The target is a phage portal protein from Bacillus, or possibly one domain of it. Its site has two parts: a stretch of loops with a neighbouring helix, and a helix near the C-terminus that bears hydrophobic side chains among charged ones.

Target sequence: MQVYKYDENYIYEFPVVLEDDSPLPDHCTTIPPSDGLYIPKFNTKTKKWVESASEEYIDSLKPLDPEPSETEKLKKVVSDVIYQLMMEGVL

The starting minibinder, 78 residues in two helices: SAAQIISLYPQINEIFDNALREMRRLARRARRAKDEGKHRKYIRLREENRAVEQSAVNQVLPLLAQILAVLAEIKANQ

All structures and binding effects described here are model predictions, not experimental findings. Each design is made from the best one so far, called the parent, and compared with it.

The first design carries R46Q, and predicted binding worsens. In the parent, Arg46 on the binder's second helix lies against target Leu61 and Leu64 and hydrogen-bonds to the backbone of Lys62. Glutamine is shorter and uncharged, and may not span the same distance, although the variant cannot be placed reliably enough to tell.

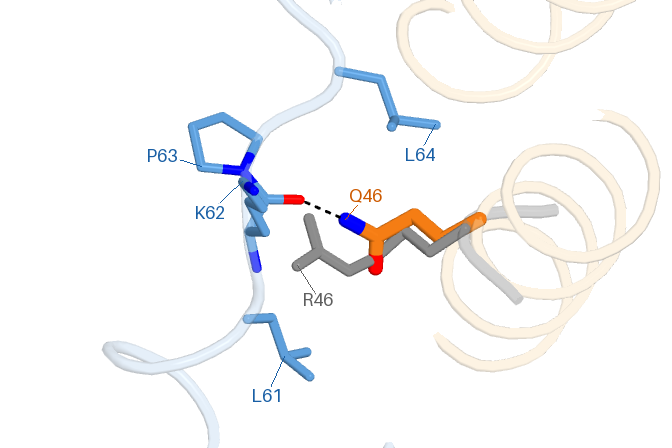
R46Q beside target Leu61, Lys62 and Leu64, with the old side chain in gray, the new one in orange and target residues in blue. These views use one predicted model apiece and draw its polar contacts as dashes; the text counts only contacts that most of the models share.

Benchmarked against the parent, the H39L variant ranks far lower for predicted binding. Binder His39, at the start of the second helix, rests on target Gly36 and Tyr38 and hydrogen-bonds to both, while its backbone pairs with that of Asp35. The variant has no dependable pose, but a flat ring plausibly suits this loop better than a branched aliphatic group.

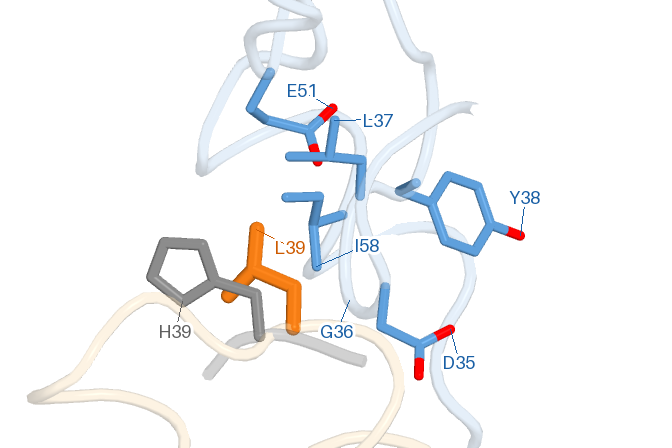
H39L with target Asp35, Gly36, Leu37 and Tyr38.

With R40K, the binder is expected to hold the target much less strongly. Binder Arg40 touches target Tyr12, Pro33 and Pro40, forms a salt bridge with Asp35 and donates a hydrogen bond to the Pro33 backbone. Lysine keeps the charge, so the broad guanidinium group may be what counts in this parent. The variant's bound arrangement is uncertain.

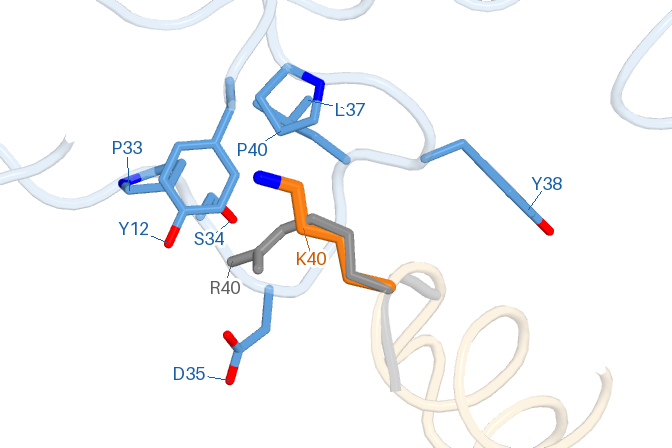
R40K laid onto the parent's pose, among target Tyr12, Pro33, Asp35 and Pro40.

The computed effect of R40K/L71A on binding is roughly neutral, and the parent stays. Lys40 finds no lasting partner, whereas binder Ala71, far along the second helix, touches target Leu85 as leucine did. Binder Ile12 and Phe16 gain contact with target Val78, and binder Tyr9 loses its hydrogen bond to Ser79. Since R40K alone is so costly, the alanine appears to compensate, perhaps by letting the helices settle differently.

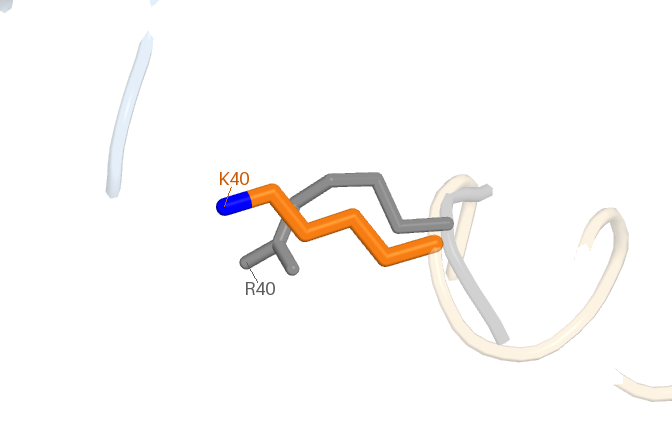
R40K with the parent laid onto the new pose and no target residue near enough to draw.

The next swap is E53N, under which modelled binding worsens. Binder Glu53, midway along the second helix, hydrogen-bonds to Thr71 near the start of the target's C-terminal helix. Negative charge is generally favorable at the start of a helix, and a neutral amide would forfeit that advantage. No reliable pose is available to confirm this.

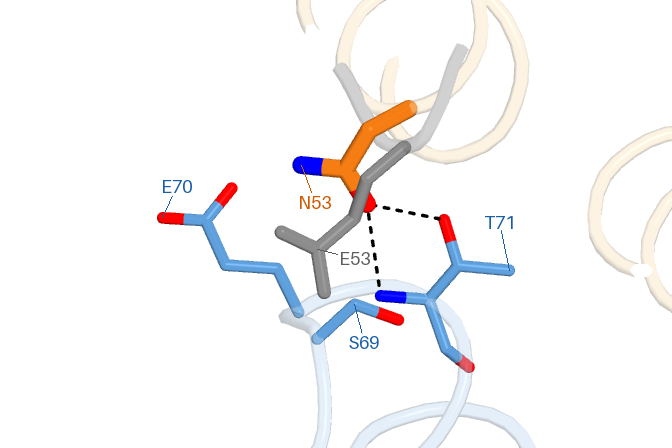
E53N next to target Ser69, Glu70 and Thr71.

Set against the parent, E53Y ranks far lower for predicted binding. The carboxylate that bonds to target Thr71 is again removed, and the complex is again poorly defined. A bulky ring may add crowding to the loss of charge.

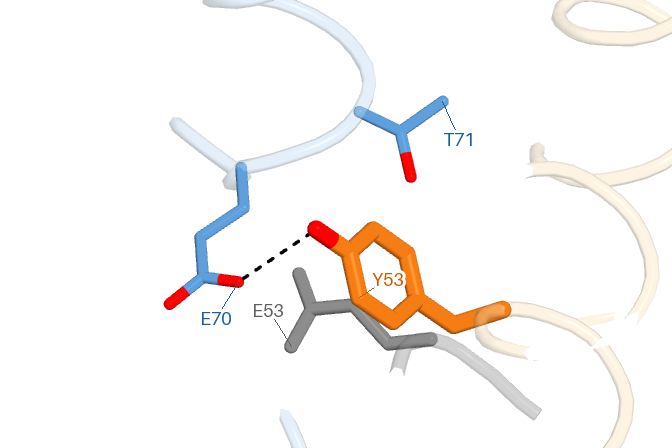
E53Y next to target Glu70 and Thr71.

If the binder takes R46E, it is predicted to bind much more weakly. No trustworthy pose emerges, but glutamate cannot donate arginine's hydrogen bond to the target Lys62 backbone, and offers less chain to lay on target Leu61 and Leu64. Together with R46Q, this suggests a need for a long, positive donor.

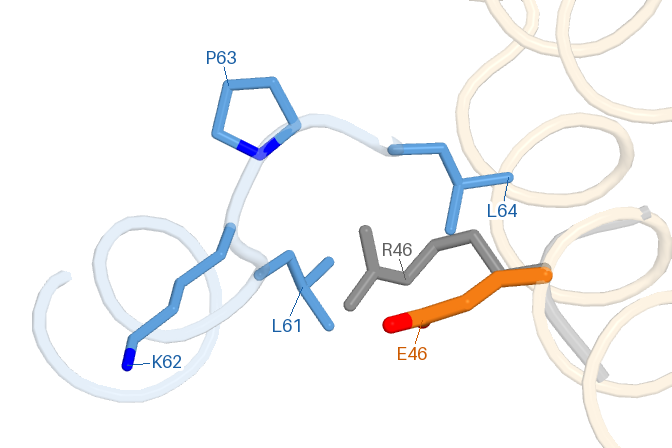
R46E laid onto the parent's pose, beside target Leu61 through Leu64.

The predicted effect of E53D is positive, and this design becomes the parent. Where Glu53 bonds only to target Thr71, Asp53 keeps that partner, hydrogen-bonds to the backbone of both Glu70 and Thr71, and nestles against Ser69 and Glu70. The shorter side chain seems to put its charge just where it can cap the target helix, whose first amide groups lack partners within the helix. Elsewhere, binder Val57 gains contact with target Glu70, while binder Arg24 gives up salt bridges to target Glu67 and Glu72.

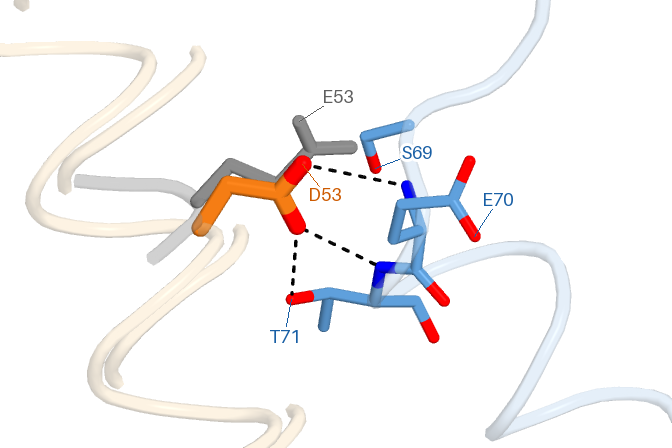
E53D with target Ser69, Glu70 and Thr71.

For the pair I5T/I43Y, computed binding worsens. Thr5, on the binder's first helix, still meets target Leu91 as isoleucine did. On the second helix, Ile43 sits among target Tyr38, Tyr57 and Leu61, but Tyr43 holds no stable contact, and the backbone bond between binder His39 and target Asp35 disappears. Tyrosine may be too large for this hydrophobic niche, though neither swap is tested alone.

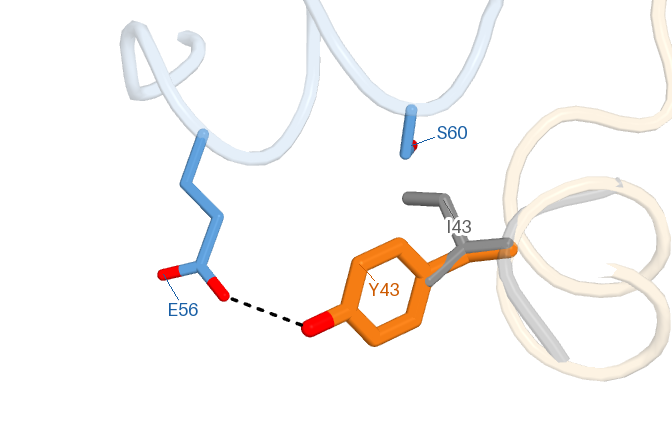
I43Y near target Glu56 and Ser60, with the parent laid onto the new pose.

Compared with the parent, L71A alone ranks higher for predicted binding and is carried forward. Alanine preserves the contact with target Leu85, and new packing appears elsewhere: binder Ile12 on target Val78, binder Tyr42 on target Leu61, and the binder's own Leu61 on target Leu74. A smaller side chain may let the helices close more snugly, which would also fit its apparent compensation for R40K.

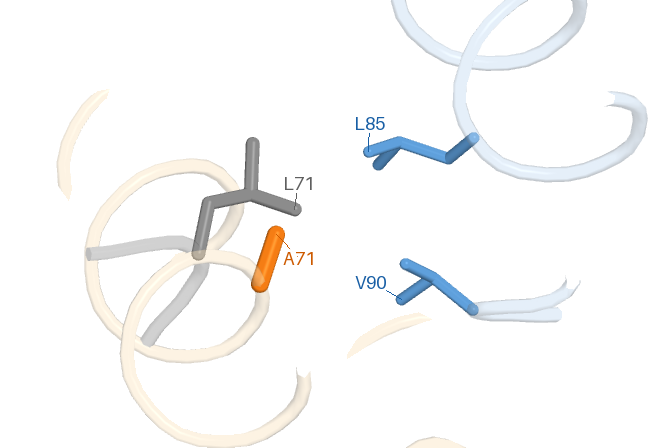
L71A facing target Leu85 and Val90.

Given I67V, the binder is expected to bind about as strongly, and the swap is not kept. Ile67, on the second helix, only grazes target Ile82 and Leu85 in this comparison, and valine still brushes Leu85. Binder Leu64 loses contact with target Val81, but so lightly engaged a position seems able to spare a carbon.

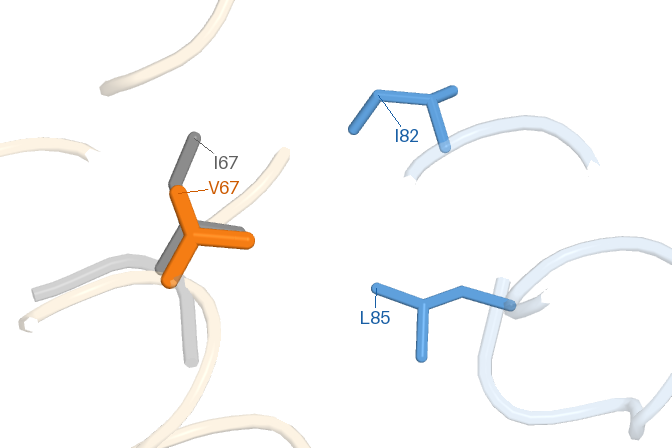
I67V facing target Ile82 and Leu85.

The modelled effect of H39F is about neutral, so histidine stays. Phenylalanine gives up the hydrogen bonds to the target loop and lies against target Tyr57 and Leu61 instead, while binder Arg40 loses bonds to the backbone of target Ser34 and Leu37. New aromatic packing may repay the lost polar contacts, as leucine apparently could not in an earlier parent.

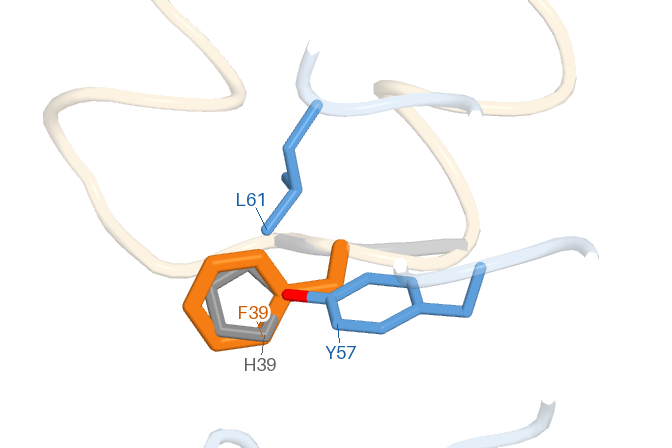
H39F beside target Tyr57 and Leu61, with the parent laid onto the new pose.

The swaps F16D/K34Y both fall on the first helix, and predicted binding improves, making this design the parent. Binder Phe16 covers target Thr71, Leu74, Lys75 and Val78, whereas Asp16 touches only the oppositely charged Lys75. Binder Lys34 scarcely reaches target Tyr38 and Pro63, but Tyr34 rests on Pro63, as binder Tyr42 now does too. Aromatic rings pack well against proline, which could explain the gain, though this design cannot separate the two swaps.

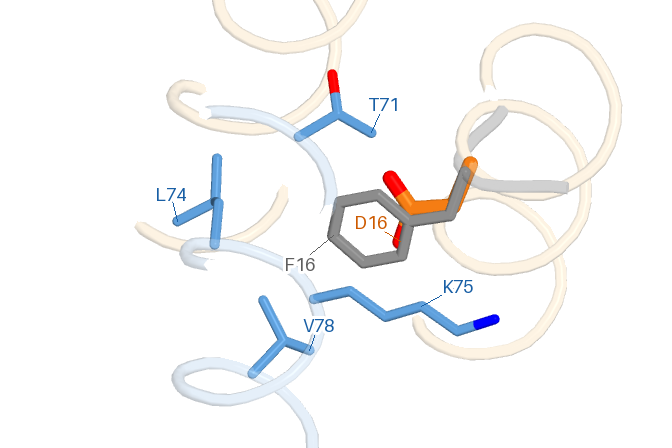
F16D among target Thr71, Leu74, Lys75 and Val78.

Against this parent, D16F/R50K ranks about equally for computed binding and is not adopted. Phe16 recovers its broad footprint on the target helix, while binder position 50, on the second helix, has no persistent contact as arginine or lysine. Position 16 thus seems tolerant, which points to Tyr34 as the likelier source of the preceding gain, provided that R50K is itself silent.

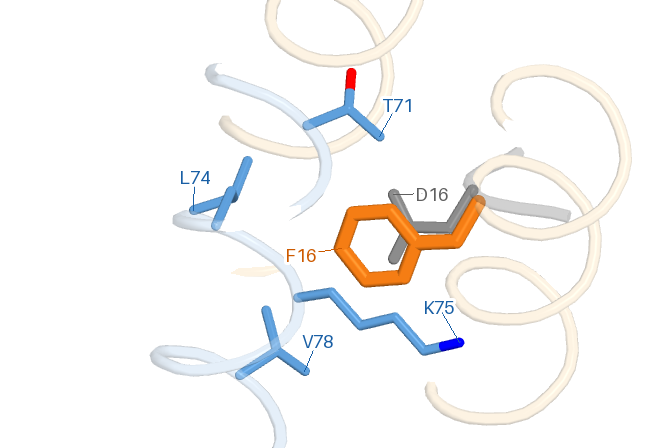
D16F among target Thr71, Leu74, Lys75 and Val78.

If K75T is made near the binder's C-terminus, predicted binding is about as strong, and the parent is retained. The binder's Lys75 forms a salt bridge with target Glu88 and leans on Val90, whereas threonine merely skims Val90. An ion pair at the rim of an interface competes with water, which may be why its loss matters little.

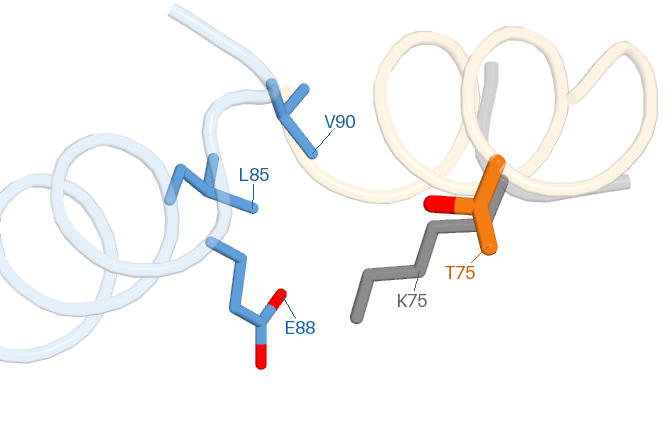
K75T near target Leu85, Glu88 and Val90.

The computed effect of H39I/D53E is strongly negative. Binder Ile39 keeps the backbone pairing with target Asp35 and the packing on Gly36 and Tyr38, but loses the hydrogen bond to Gly36. Binder Glu53 still bonds to the target Glu70 backbone but no longer to Thr71, and the salt bridge from binder Asp17 to target Lys75 also goes. Earlier designs make both swaps plausible causes, and their shares are unknown.

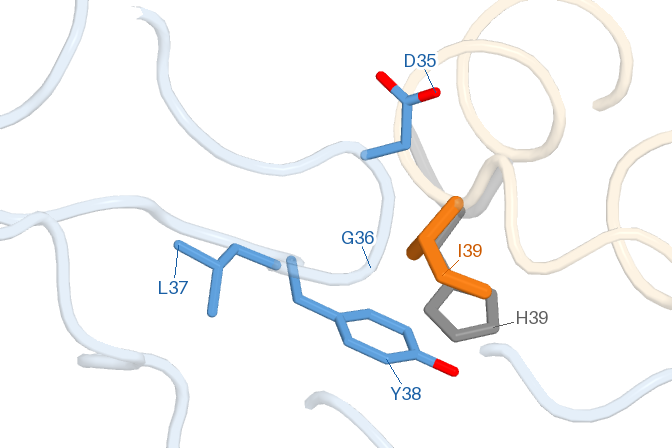
H39I with target Asp35, Gly36, Leu37 and Tyr38.

In the case of Y34Q/D53Y, predicted binding worsens sharply. The swaps remove the ring that lies on target Pro63 and the carboxylate that engages target Glu70 and Thr71, and the variant cannot be positioned with confidence. The result agrees with that of E53Y, although the loss of binder Tyr34 may contribute.

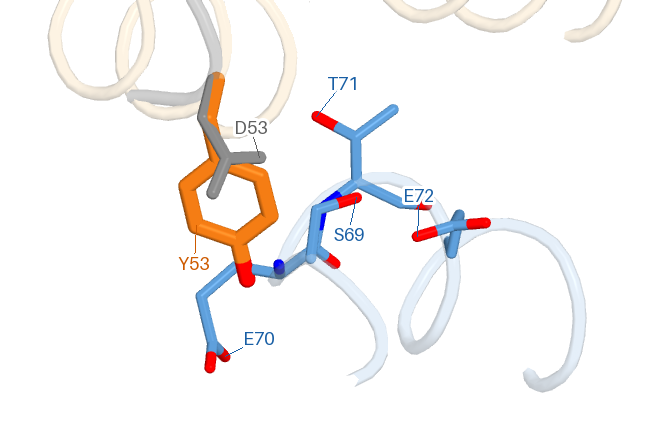
D53Y laid onto the parent's pose, beside target Ser69 through Glu72.

Benchmarked against the parent, N13W ranks about the same for predicted binding and is not kept. Asn13, on the binder's first helix, hardly meets target Lys75, while tryptophan spreads across Lys75, Val78 and Ser79. However, binder Tyr9 and Leu20 lose their respective contacts with target Val78 and Thr71. Binder Asp16 takes over from Asp17 in the salt bridge to target Lys75, but also nears the like charge of target Glu72. The gains and losses may simply cancel.

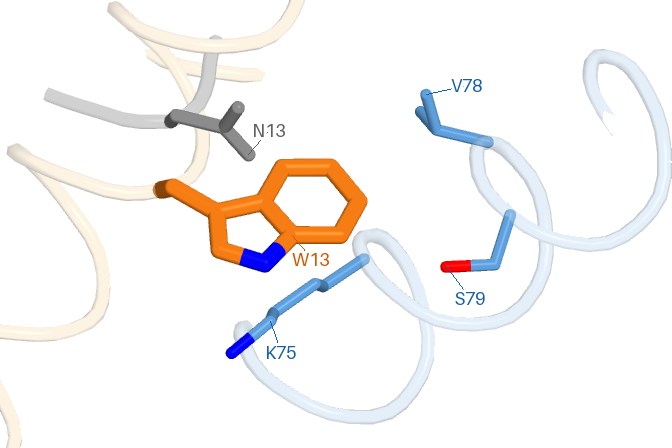
N13W against target Lys75, Val78 and Ser79.

The best design overall carries F16D/K34Y/E53D/L71A. It ranks far above the start for predicted binding, and its interface is modelled with confidence.

Its sequence: SAAQIISLYPQINEIDDNALREMRRLARRARRAYDEGKHRKYIRLREENRAVDQSAVNQVLPLLAQILAVAAEIKANQ

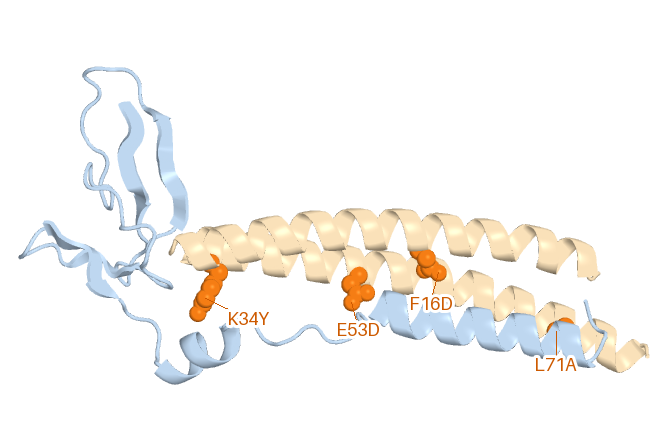
The whole final complex, with the target in pale blue, the binder in pale orange and the side chains that differ from the start as orange spheres.

The predictions favor a binder that grips the target's exposed backbone. At the loops, this means arginine at binder positions 40 and 46 and a flat ring, histidine or phenylalanine, at 39. Binder Ile43 packs against target Leu61, and a tyrosine at 34 probably helps by covering target Pro63. At the start of the target's C-terminal helix, the preferred partner for Glu70 and Thr71 is a short acid, aspartate, at binder position 53.

Along that helix, the favored binder lays Tyr9, Ile12, Val57, Val60, Leu61 and Leu64 against the target's hydrophobic strip of Leu74, Val78, Val81 and Ile82, with a small alanine at 71 opposite target Leu85. Binder positions 13, 16, 50, 67 and 75 appear to tolerate the alternatives tried, and extra contact there need not improve predicted binding. The models disfavor shortening either key arginine, a branched aliphatic residue at 39, and a neutral or bulky one at 53. Less certainly, they also disfavor a large ring at 43.